Scientist: The surface in question belongs to a sporulation protein from a Lachnospiraceae bacterium. It is mostly beta strand with adjoining loops, and mixes tyrosines with aliphatic and charged side chains. The binder is a 125-residue nanobody, numbered sequentially along its chain.

The target is: MKRKPISYVSEHFNLPQDIINGACIVTSYGNRYVYIENYKGIMEYTDDFIRIQGKNCKVLIKGKSLSIYYYGDNDMRVDGKIESVNYTI

The starting nanobody is: QVQLVESGGGSVQAGGSLRLSCAASGKVSLVRVMGWFRQAPGKEREGVAALRKSDGSTYYADSVKGRFTVSLDNAKNTVYLQMNSLKPEDTALYYCAAGLMFPGEDEIFENYNYWGQGTQVTVSA

This is the structural model for those sequences.
Amino acid sequence: MKRKPISYVSEHFNLPQDIINGACIVTSYGNRYVYIENYKGIMEYTDDFIRIQGKNCKVLIKGKSLSIYYYGDNDMRVDGKIESVNYTI
Amino acid sequence: QVQLVESGGGSVQAGGSLRLSCAASGKVSLVRVMGWFRQAPGKEREGVAALRKSDGSTYYADSVKGRFTVSLDNAKNTVYLQMNSLKPEDTALYYCAAGLMFPGEDEIFENYNYWGQGTQVTVSA
């Protein structure tokens, strides 16, 4: 699966780089996969929810049978039956 | 989803040495930092030593620098705390902890997700 912070979109629409570099980037593929980038790491992890710490906010993924397919320095993939993705402070 | 089991605690006279072990099991591939904490009765829990897995860097509280050494055996998923030149003020319940965050140096003792039950270290004068 490929993530798309698409450089074509950034170049074409002149997106602010400091916003992109500072925020978590969340990409949902239906309700089955979520890719997350630009995080500081995982705060909590259960079968029902995963809380991810970003620089300025947290990302809360709720669902069922949640699992982390991979967890890298800069990006991760969450699999499962995704019910919601929320930003909190 | 990470279980931590400490061992190696005990009683020793001042000046002695102990080696604590912490075996990690479960989803250990998600772990990014391992740490040792301690808590004496009536005191707040404090960070003692930590190892960042990304680069193998080690960090120590000022009170234990030069006396304690943290290390990791990746093959056994076991972190160790070698405690030398022990003092009575080192008496505490020692906890192993594992974190999933990618910490910087100023965050090395923060945001630990999983904790062991603790092992007692008692240092007699």

Colleague: All structures and binding effects here are computed, with no experiment behind them. Each mutant is compared with the reference, the best design so far. At first that is the starting nanobody, which has no reliable placement on the target.

Scientist: F102R puts a positive charge in place of an aromatic ring in the binder's CDR3, where Phe102 has no known partner. Is predicted binding impaired?

Colleague: No, it's preserved. The placement remains uncertain, and the reference stays.

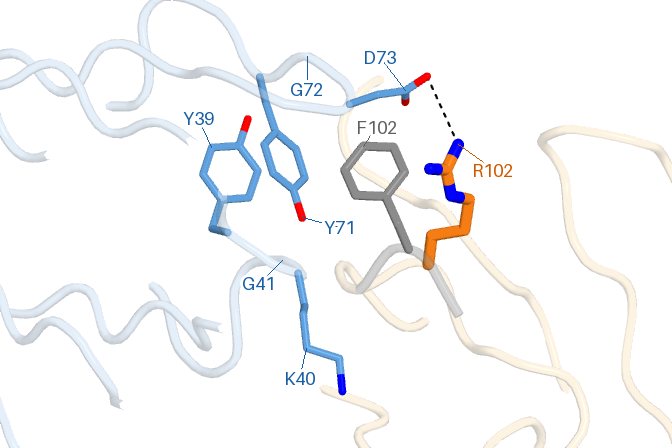
F102R near the target's Lys40, Tyr71 and Asp73, with the old side chain gray, the new one orange and target residues blue. The close-ups each come from a single predicted structure, whose polar contacts are dashed; the text goes by what most predictions agree on, which may be fewer bonds.

Scientist: Are R32L in CDR1 and F102W expected to increase affinity? Neither old residue has an established contact.

Colleague: No, little change is expected. Losing a charge and enlarging a ring leaves the complex unresolved, and neither mutation is kept.

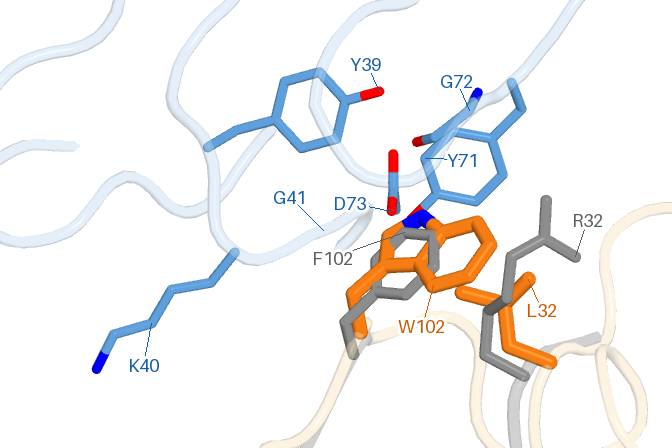
R32L and F102W near the target's Lys40, Tyr71 and Asp73.

Scientist: M101F and F102Y change CDR3 neighbors whose partners are unknown. Do they reduce affinity?

Colleague: Yes, predicted affinity decreases, so both are dropped. A ring is less adaptable than methionine, but there is no trustworthy structure to show a clash.

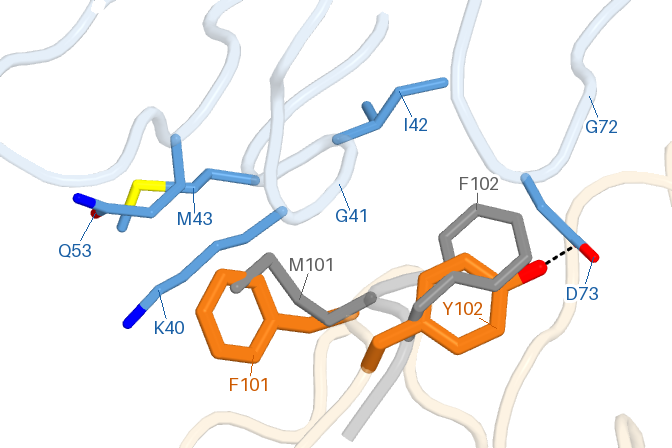
M101F and F102Y near the target's Lys40, Met43 and Gln53.

Scientist: Is binding impaired by R32Y with M101S, again at positions with no defined contacts?

Colleague: Yes, it's predicted to be impaired, and the reference stands. The pair gives up a charge and a hydrophobic side chain, and either could matter.

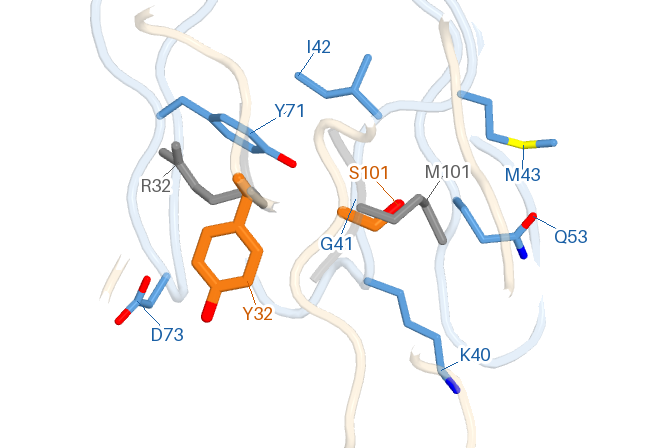
R32Y and M101S near the target's Met43, Tyr71 and Asp73.

Scientist: Lys27 in the binder's CDR1 has no assigned partner either. Is K27H expected to increase affinity?

Colleague: No, it should stay about the same. The shorter, mostly neutral histidine brings no convincing binding mode, so lysine remains.

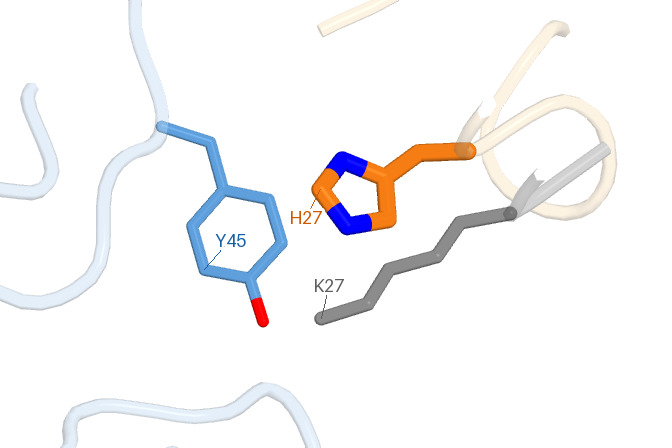
K27H beside the target's Tyr45.

Scientist: L30E and N113E add acids to CDR1 and CDR3, at sites with no known contacts. Do they reduce affinity?

Colleague: Yes, affinity seems to decrease in the predictions, and both are discarded. Carboxylates are costly to bury, though nothing shows whether these are buried.

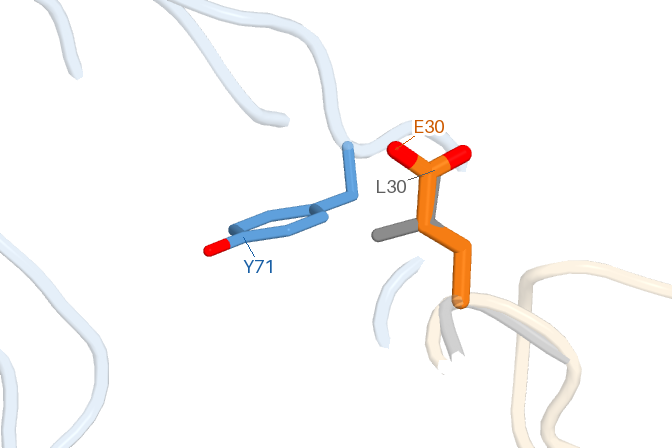
L30E near the target's Tyr71, with the old binder laid onto the new pose.

Scientist: What about L30D with F102G, replacing hydrophobic residues whose partners are undefined? Is binding impaired?

Colleague: Yes, modelled binding is impaired, and neither is kept. Lost nonpolar surface or a floppier CDR3 might be responsible, but the placement is too uncertain to tell.

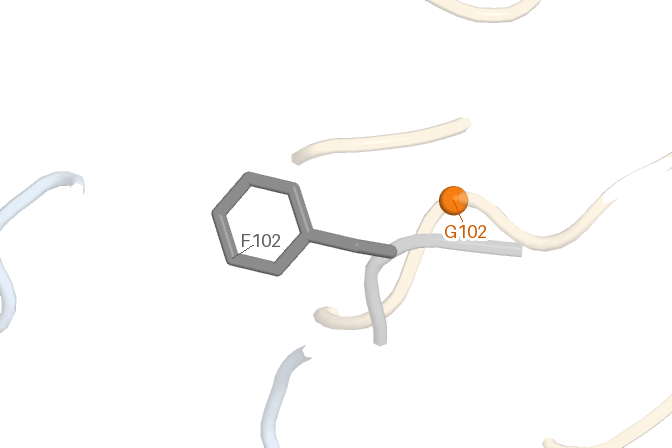
F102G, with the old binder laid onto the new pose and no target residue close enough to draw.

Scientist: Are L30I and R32H expected to increase affinity? Both sit in CDR1, still without established contacts.

Colleague: No, a decrease is expected, so the reference holds. One reshapes a leucine and the other removes most of a charge, and no dependable contacts separate their effects.

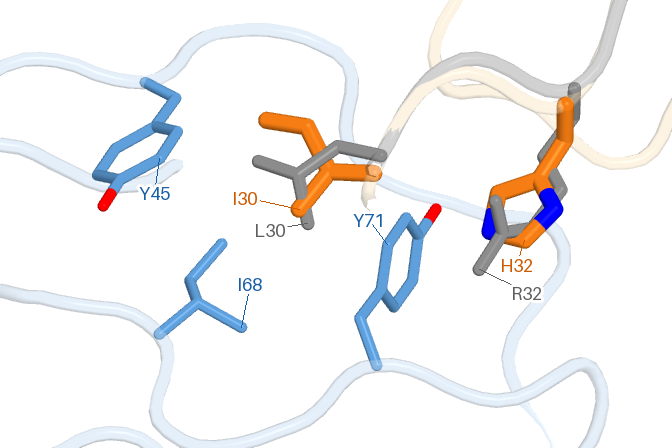
L30I and R32H near the target's Tyr45, Ile68 and Tyr71.

Scientist: R32F and N113I make polar residues of unknown role hydrophobic. Do they reduce affinity?

Colleague: Yes, computed affinity falls, and both are set aside. The complex stays ill defined, so extra hydrophobicity isn't enough here.

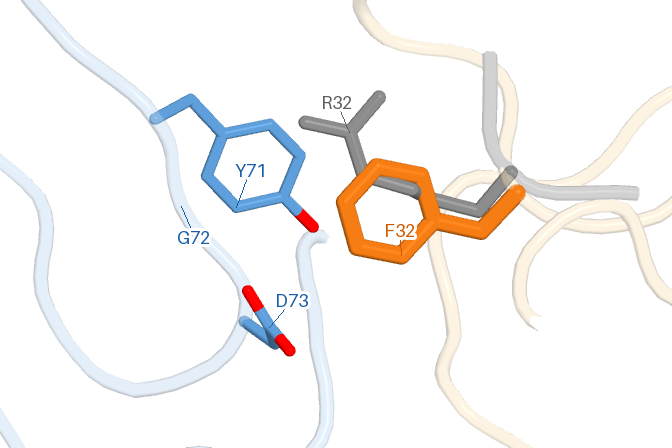
R32F near the target's Tyr71, Gly72 and Asp73.

Scientist: F102Y alone adds a hydroxyl to a ring with no known partner. Is binding impaired?

Colleague: No, it's predicted to be preserved. Tyr102 just grazes the target's Asp73, and phenylalanine stays in the reference. This suggests that the earlier loss with M101F and F102Y involves the change at 101.

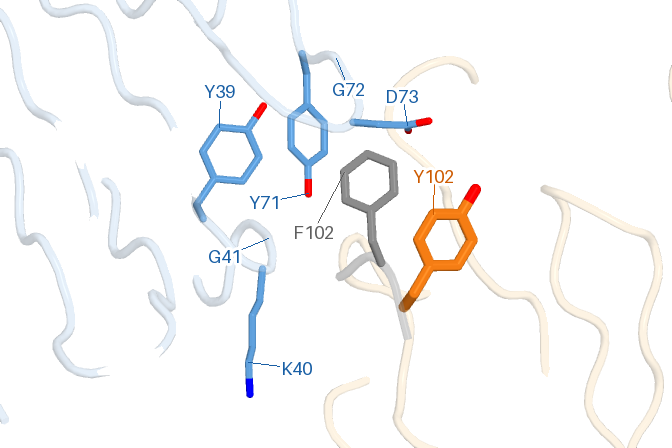
F102Y near the target's Lys40, Tyr71 and Asp73.

Scientist: Are N113H and Y114D, late in CDR3 and with no contacts established, expected to increase affinity?

Colleague: No, a decrease is expected, and neither goes forward. Trading tyrosine for aspartate might unsettle the loop's base, though no reliable structure supports that.

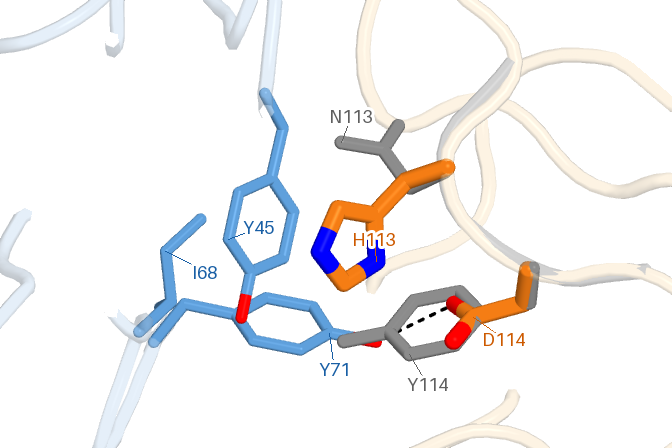
N113H and Y114D with the target's Tyr45, Ile68 and Tyr71, the old binder laid onto the new pose.

Scientist: R32K keeps a positive charge while N113W adds bulk. The old residues' partners remain unknown. Does the pair reduce affinity?

Colleague: Yes, predicted affinity decreases, and both are dropped. Every pair that alters Asn113 has fared worse, but the companion mutations could be the cause.

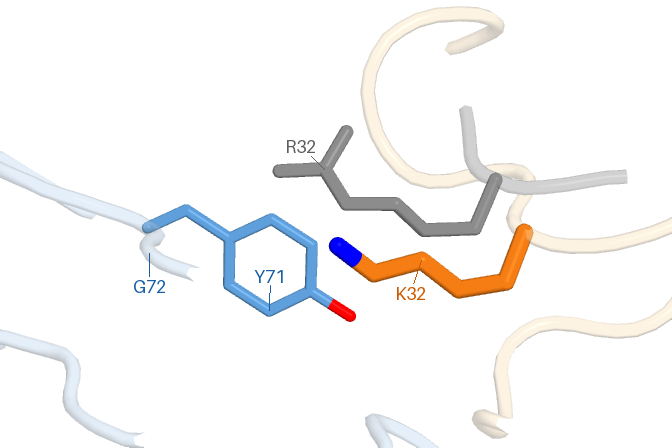
R32K near the target's Tyr71 and Gly72.

Scientist: L30I and L100V swap leucines with no defined contacts for beta-branched residues, in CDR1 and CDR3. Is binding impaired?

Colleague: Not at all; it's predicted to be enhanced, and this mutant becomes the reference. The nanobody now has a credible placement. Its Ile30 rests against the target's Ile42, Tyr45 and Tyr71, and its Val100 against Ile42 and Met43. Compact, less flexible side chains may suit this hydrophobic patch. Neither mutation gets sole credit, especially as L30I fares worse when paired with R32H.

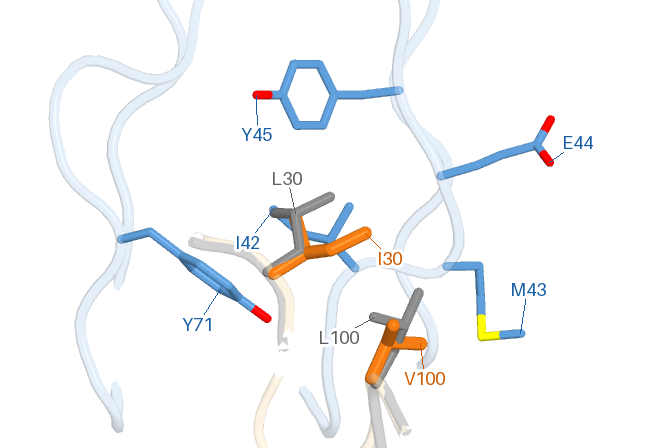
L30I and L100V by the target's Ile42, Met43, Tyr45 and Tyr71, with the old binder laid onto the new pose.

Scientist: The binder's Ser29 only brushes the target's Tyr45 and Tyr71. Is S29R expected to increase affinity?

Colleague: Yes, an increase is expected, and it joins the reference. Arg29 lies against the target's Ile68 and hydrogen-bonds to its backbone. The long side chain probably reaches an acceptor that serine cannot, while its carbon stem adds nonpolar contact. That apparently outweighs the binder's Arg32 no longer leaning on Tyr71.

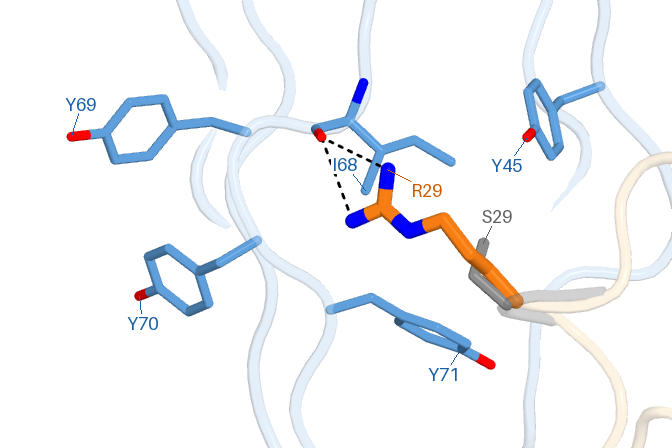
S29R near the target's Tyr45, Ile68 and Tyr71.

Scientist: Consider K27A with R32F. The binder's Lys27 lies along the target's Tyr45 and hydrogen-bonds to its backbone. Arg32 hydrogen-bonds to the target's Lys40 backbone and Tyr71, and forms a salt bridge with Asp73. Does the pair reduce affinity?

Colleague: Yes, predicted affinity drops sharply, so both are rejected. The nanobody loses its defined placement. Neither alanine nor phenylalanine has a side chain that can donate a hydrogen bond or pair with an acid. Lost polar anchoring is the likely reason, though each mutation's share is unknown.

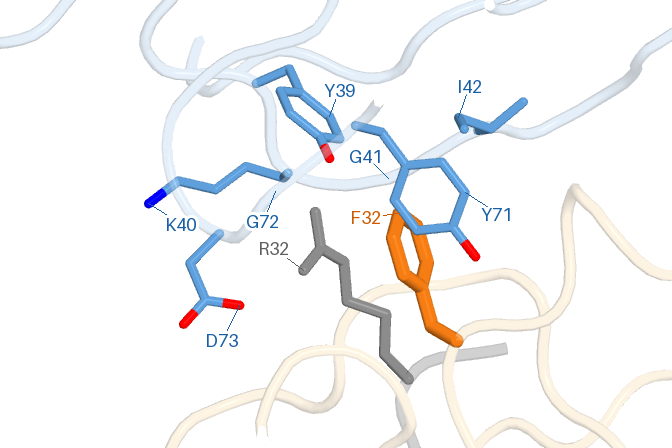
R32F near the target's Lys40, Tyr71 and Asp73.

Scientist: P103L and G104S alter CDR3 residues that make no lasting contact with the target. Is binding impaired?

Colleague: No, modelled binding is enhanced, and both enter the reference. The contacts don't explain it: neither new residue holds onto the target, and the binder's Arg32 loses its hydrogen bond to Tyr71. Replacing proline and glycine changes the backbone shapes available, which might help the loop present its neighboring residues.

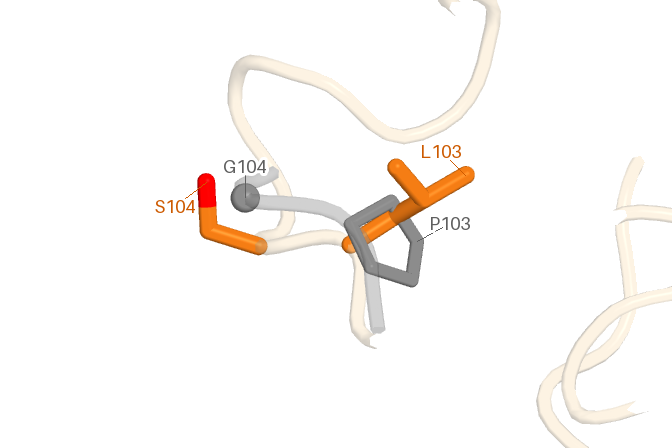
P103L and G104S, with no target residue close enough to draw.

Scientist: Are D55S and M101L expected to increase affinity? The binder's Asp55, in CDR2, has no persistent contact, while Met101 sits against the target's Lys40, Met43 and Gln53.

Colleague: Yes, an increase is expected, and the reference takes both. Leu101 keeps those partners and adds the target's Gly41, while Ser55 makes no lasting contact. Branched leucine may fit the shallow spot by the glycine more snugly. Removing Asp55 might also ease repulsion from the target's Asp73, so the gain can't be assigned to either alone.

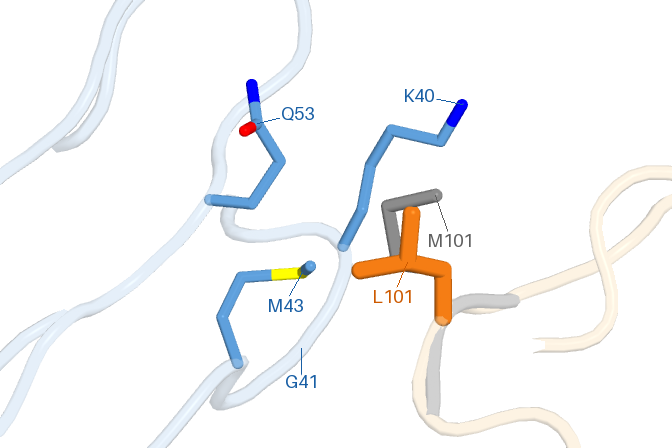
M101L among the target's Lys40, Gly41, Met43 and Gln53.

Scientist: Take V100T with F102I. The binder's Val100 touches the target's Met43, and Phe102 makes a backbone-to-backbone hydrogen bond with Lys40. Do these mutations reduce affinity?

Colleague: Yes, computed affinity falls steeply, and neither is kept. No reliable placement survives. Threonine resembles valine in shape but would bring a hydroxyl to a nonpolar contact. Isoleucine has the same backbone groups as phenylalanine, though its branching could shift them. Either explanation is plausible, and the pair doesn't distinguish them.

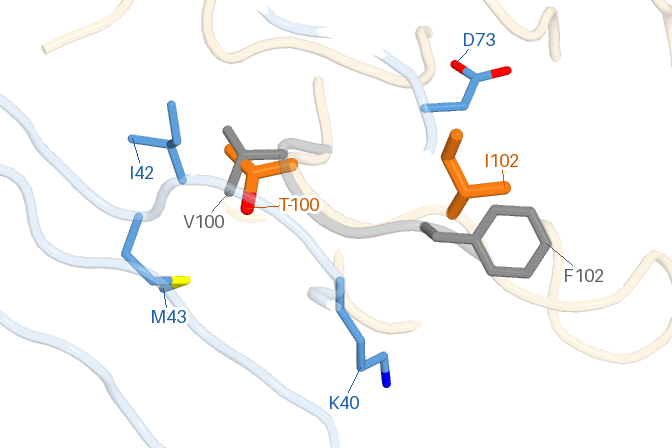
V100T and F102I near the target's Lys40, Ile42 and Met43, with the mutant laid onto the earlier design's pose.

Scientist: Which design comes out best overall?

Colleague: The one carrying S29R, L30I, D55S, L100V, M101L, P103L and G104S. It is predicted to bind far better than the start, although its modelled interface is only moderately confident.

Its sequence is: QVQLVESGGGSVQAGGSLRLSCAASGKVRIVRVMGWFRQAPGKEREGVAALRKSSGSTYYADSVKGRFTVSLDNAKNTVYLQMNSLKPEDTALYYCAAGVLFLSEDEIFENYNYWGQGTQVTVSA

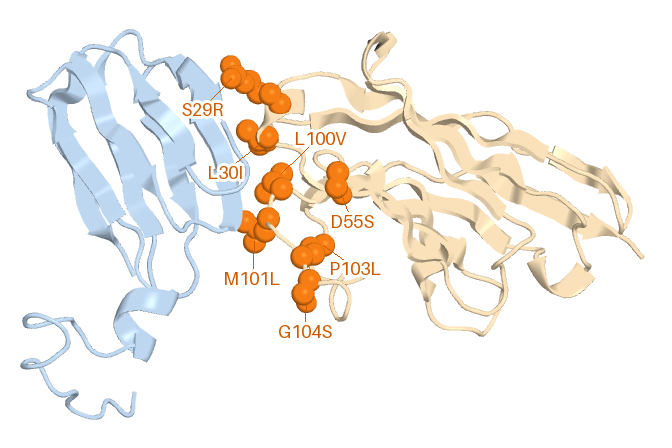
The whole final complex, with the target pale blue, the binder pale orange and side chains that differ from the start as orange spheres.

Scientist: So what does this target want from a binder?

Colleague: The predictions favor a compact hydrophobic center surrounded by hydrogen bonds, many to the target's backbone. At the center, the binder's Ile30 meets the target's Ile42 and Tyr45, Val100 meets Met43, and Leu101 covers Lys40, Gly41, Met43 and Gln53. Branched aliphatic side chains suit these positions.

Around them, the predictions favor long, positively charged donors in CDR1: Lys27 for the target's Tyr45 backbone and Arg29 for its Ile68 backbone. The binder's Arg32 bonds to the Lys40 backbone and to Asp73, which it also meets in a salt bridge, and in the final model its bond to Tyr71 is back. The binder's Gln1 contacts Glu44 and the Tyr45 backbone, Ser54 hydrogen-bonds to Asp73, and Phe102 pairs its backbone with that of Lys40. Away from direct contact, the predictions favor Leu103 with Ser104, for uncertain reasons.

Scientist: And what should a designer avoid?

Colleague: Above all, the predictions disfavor stripping the donors from 27 and 32 together, or combining a polar residue at 100 with isoleucine at 102. Mutants with an acid at 30, phenylalanine or serine at 101, or a replacement at 113 also fare worse. Those all involve paired mutations in a poorly defined complex, so they are weaker warnings.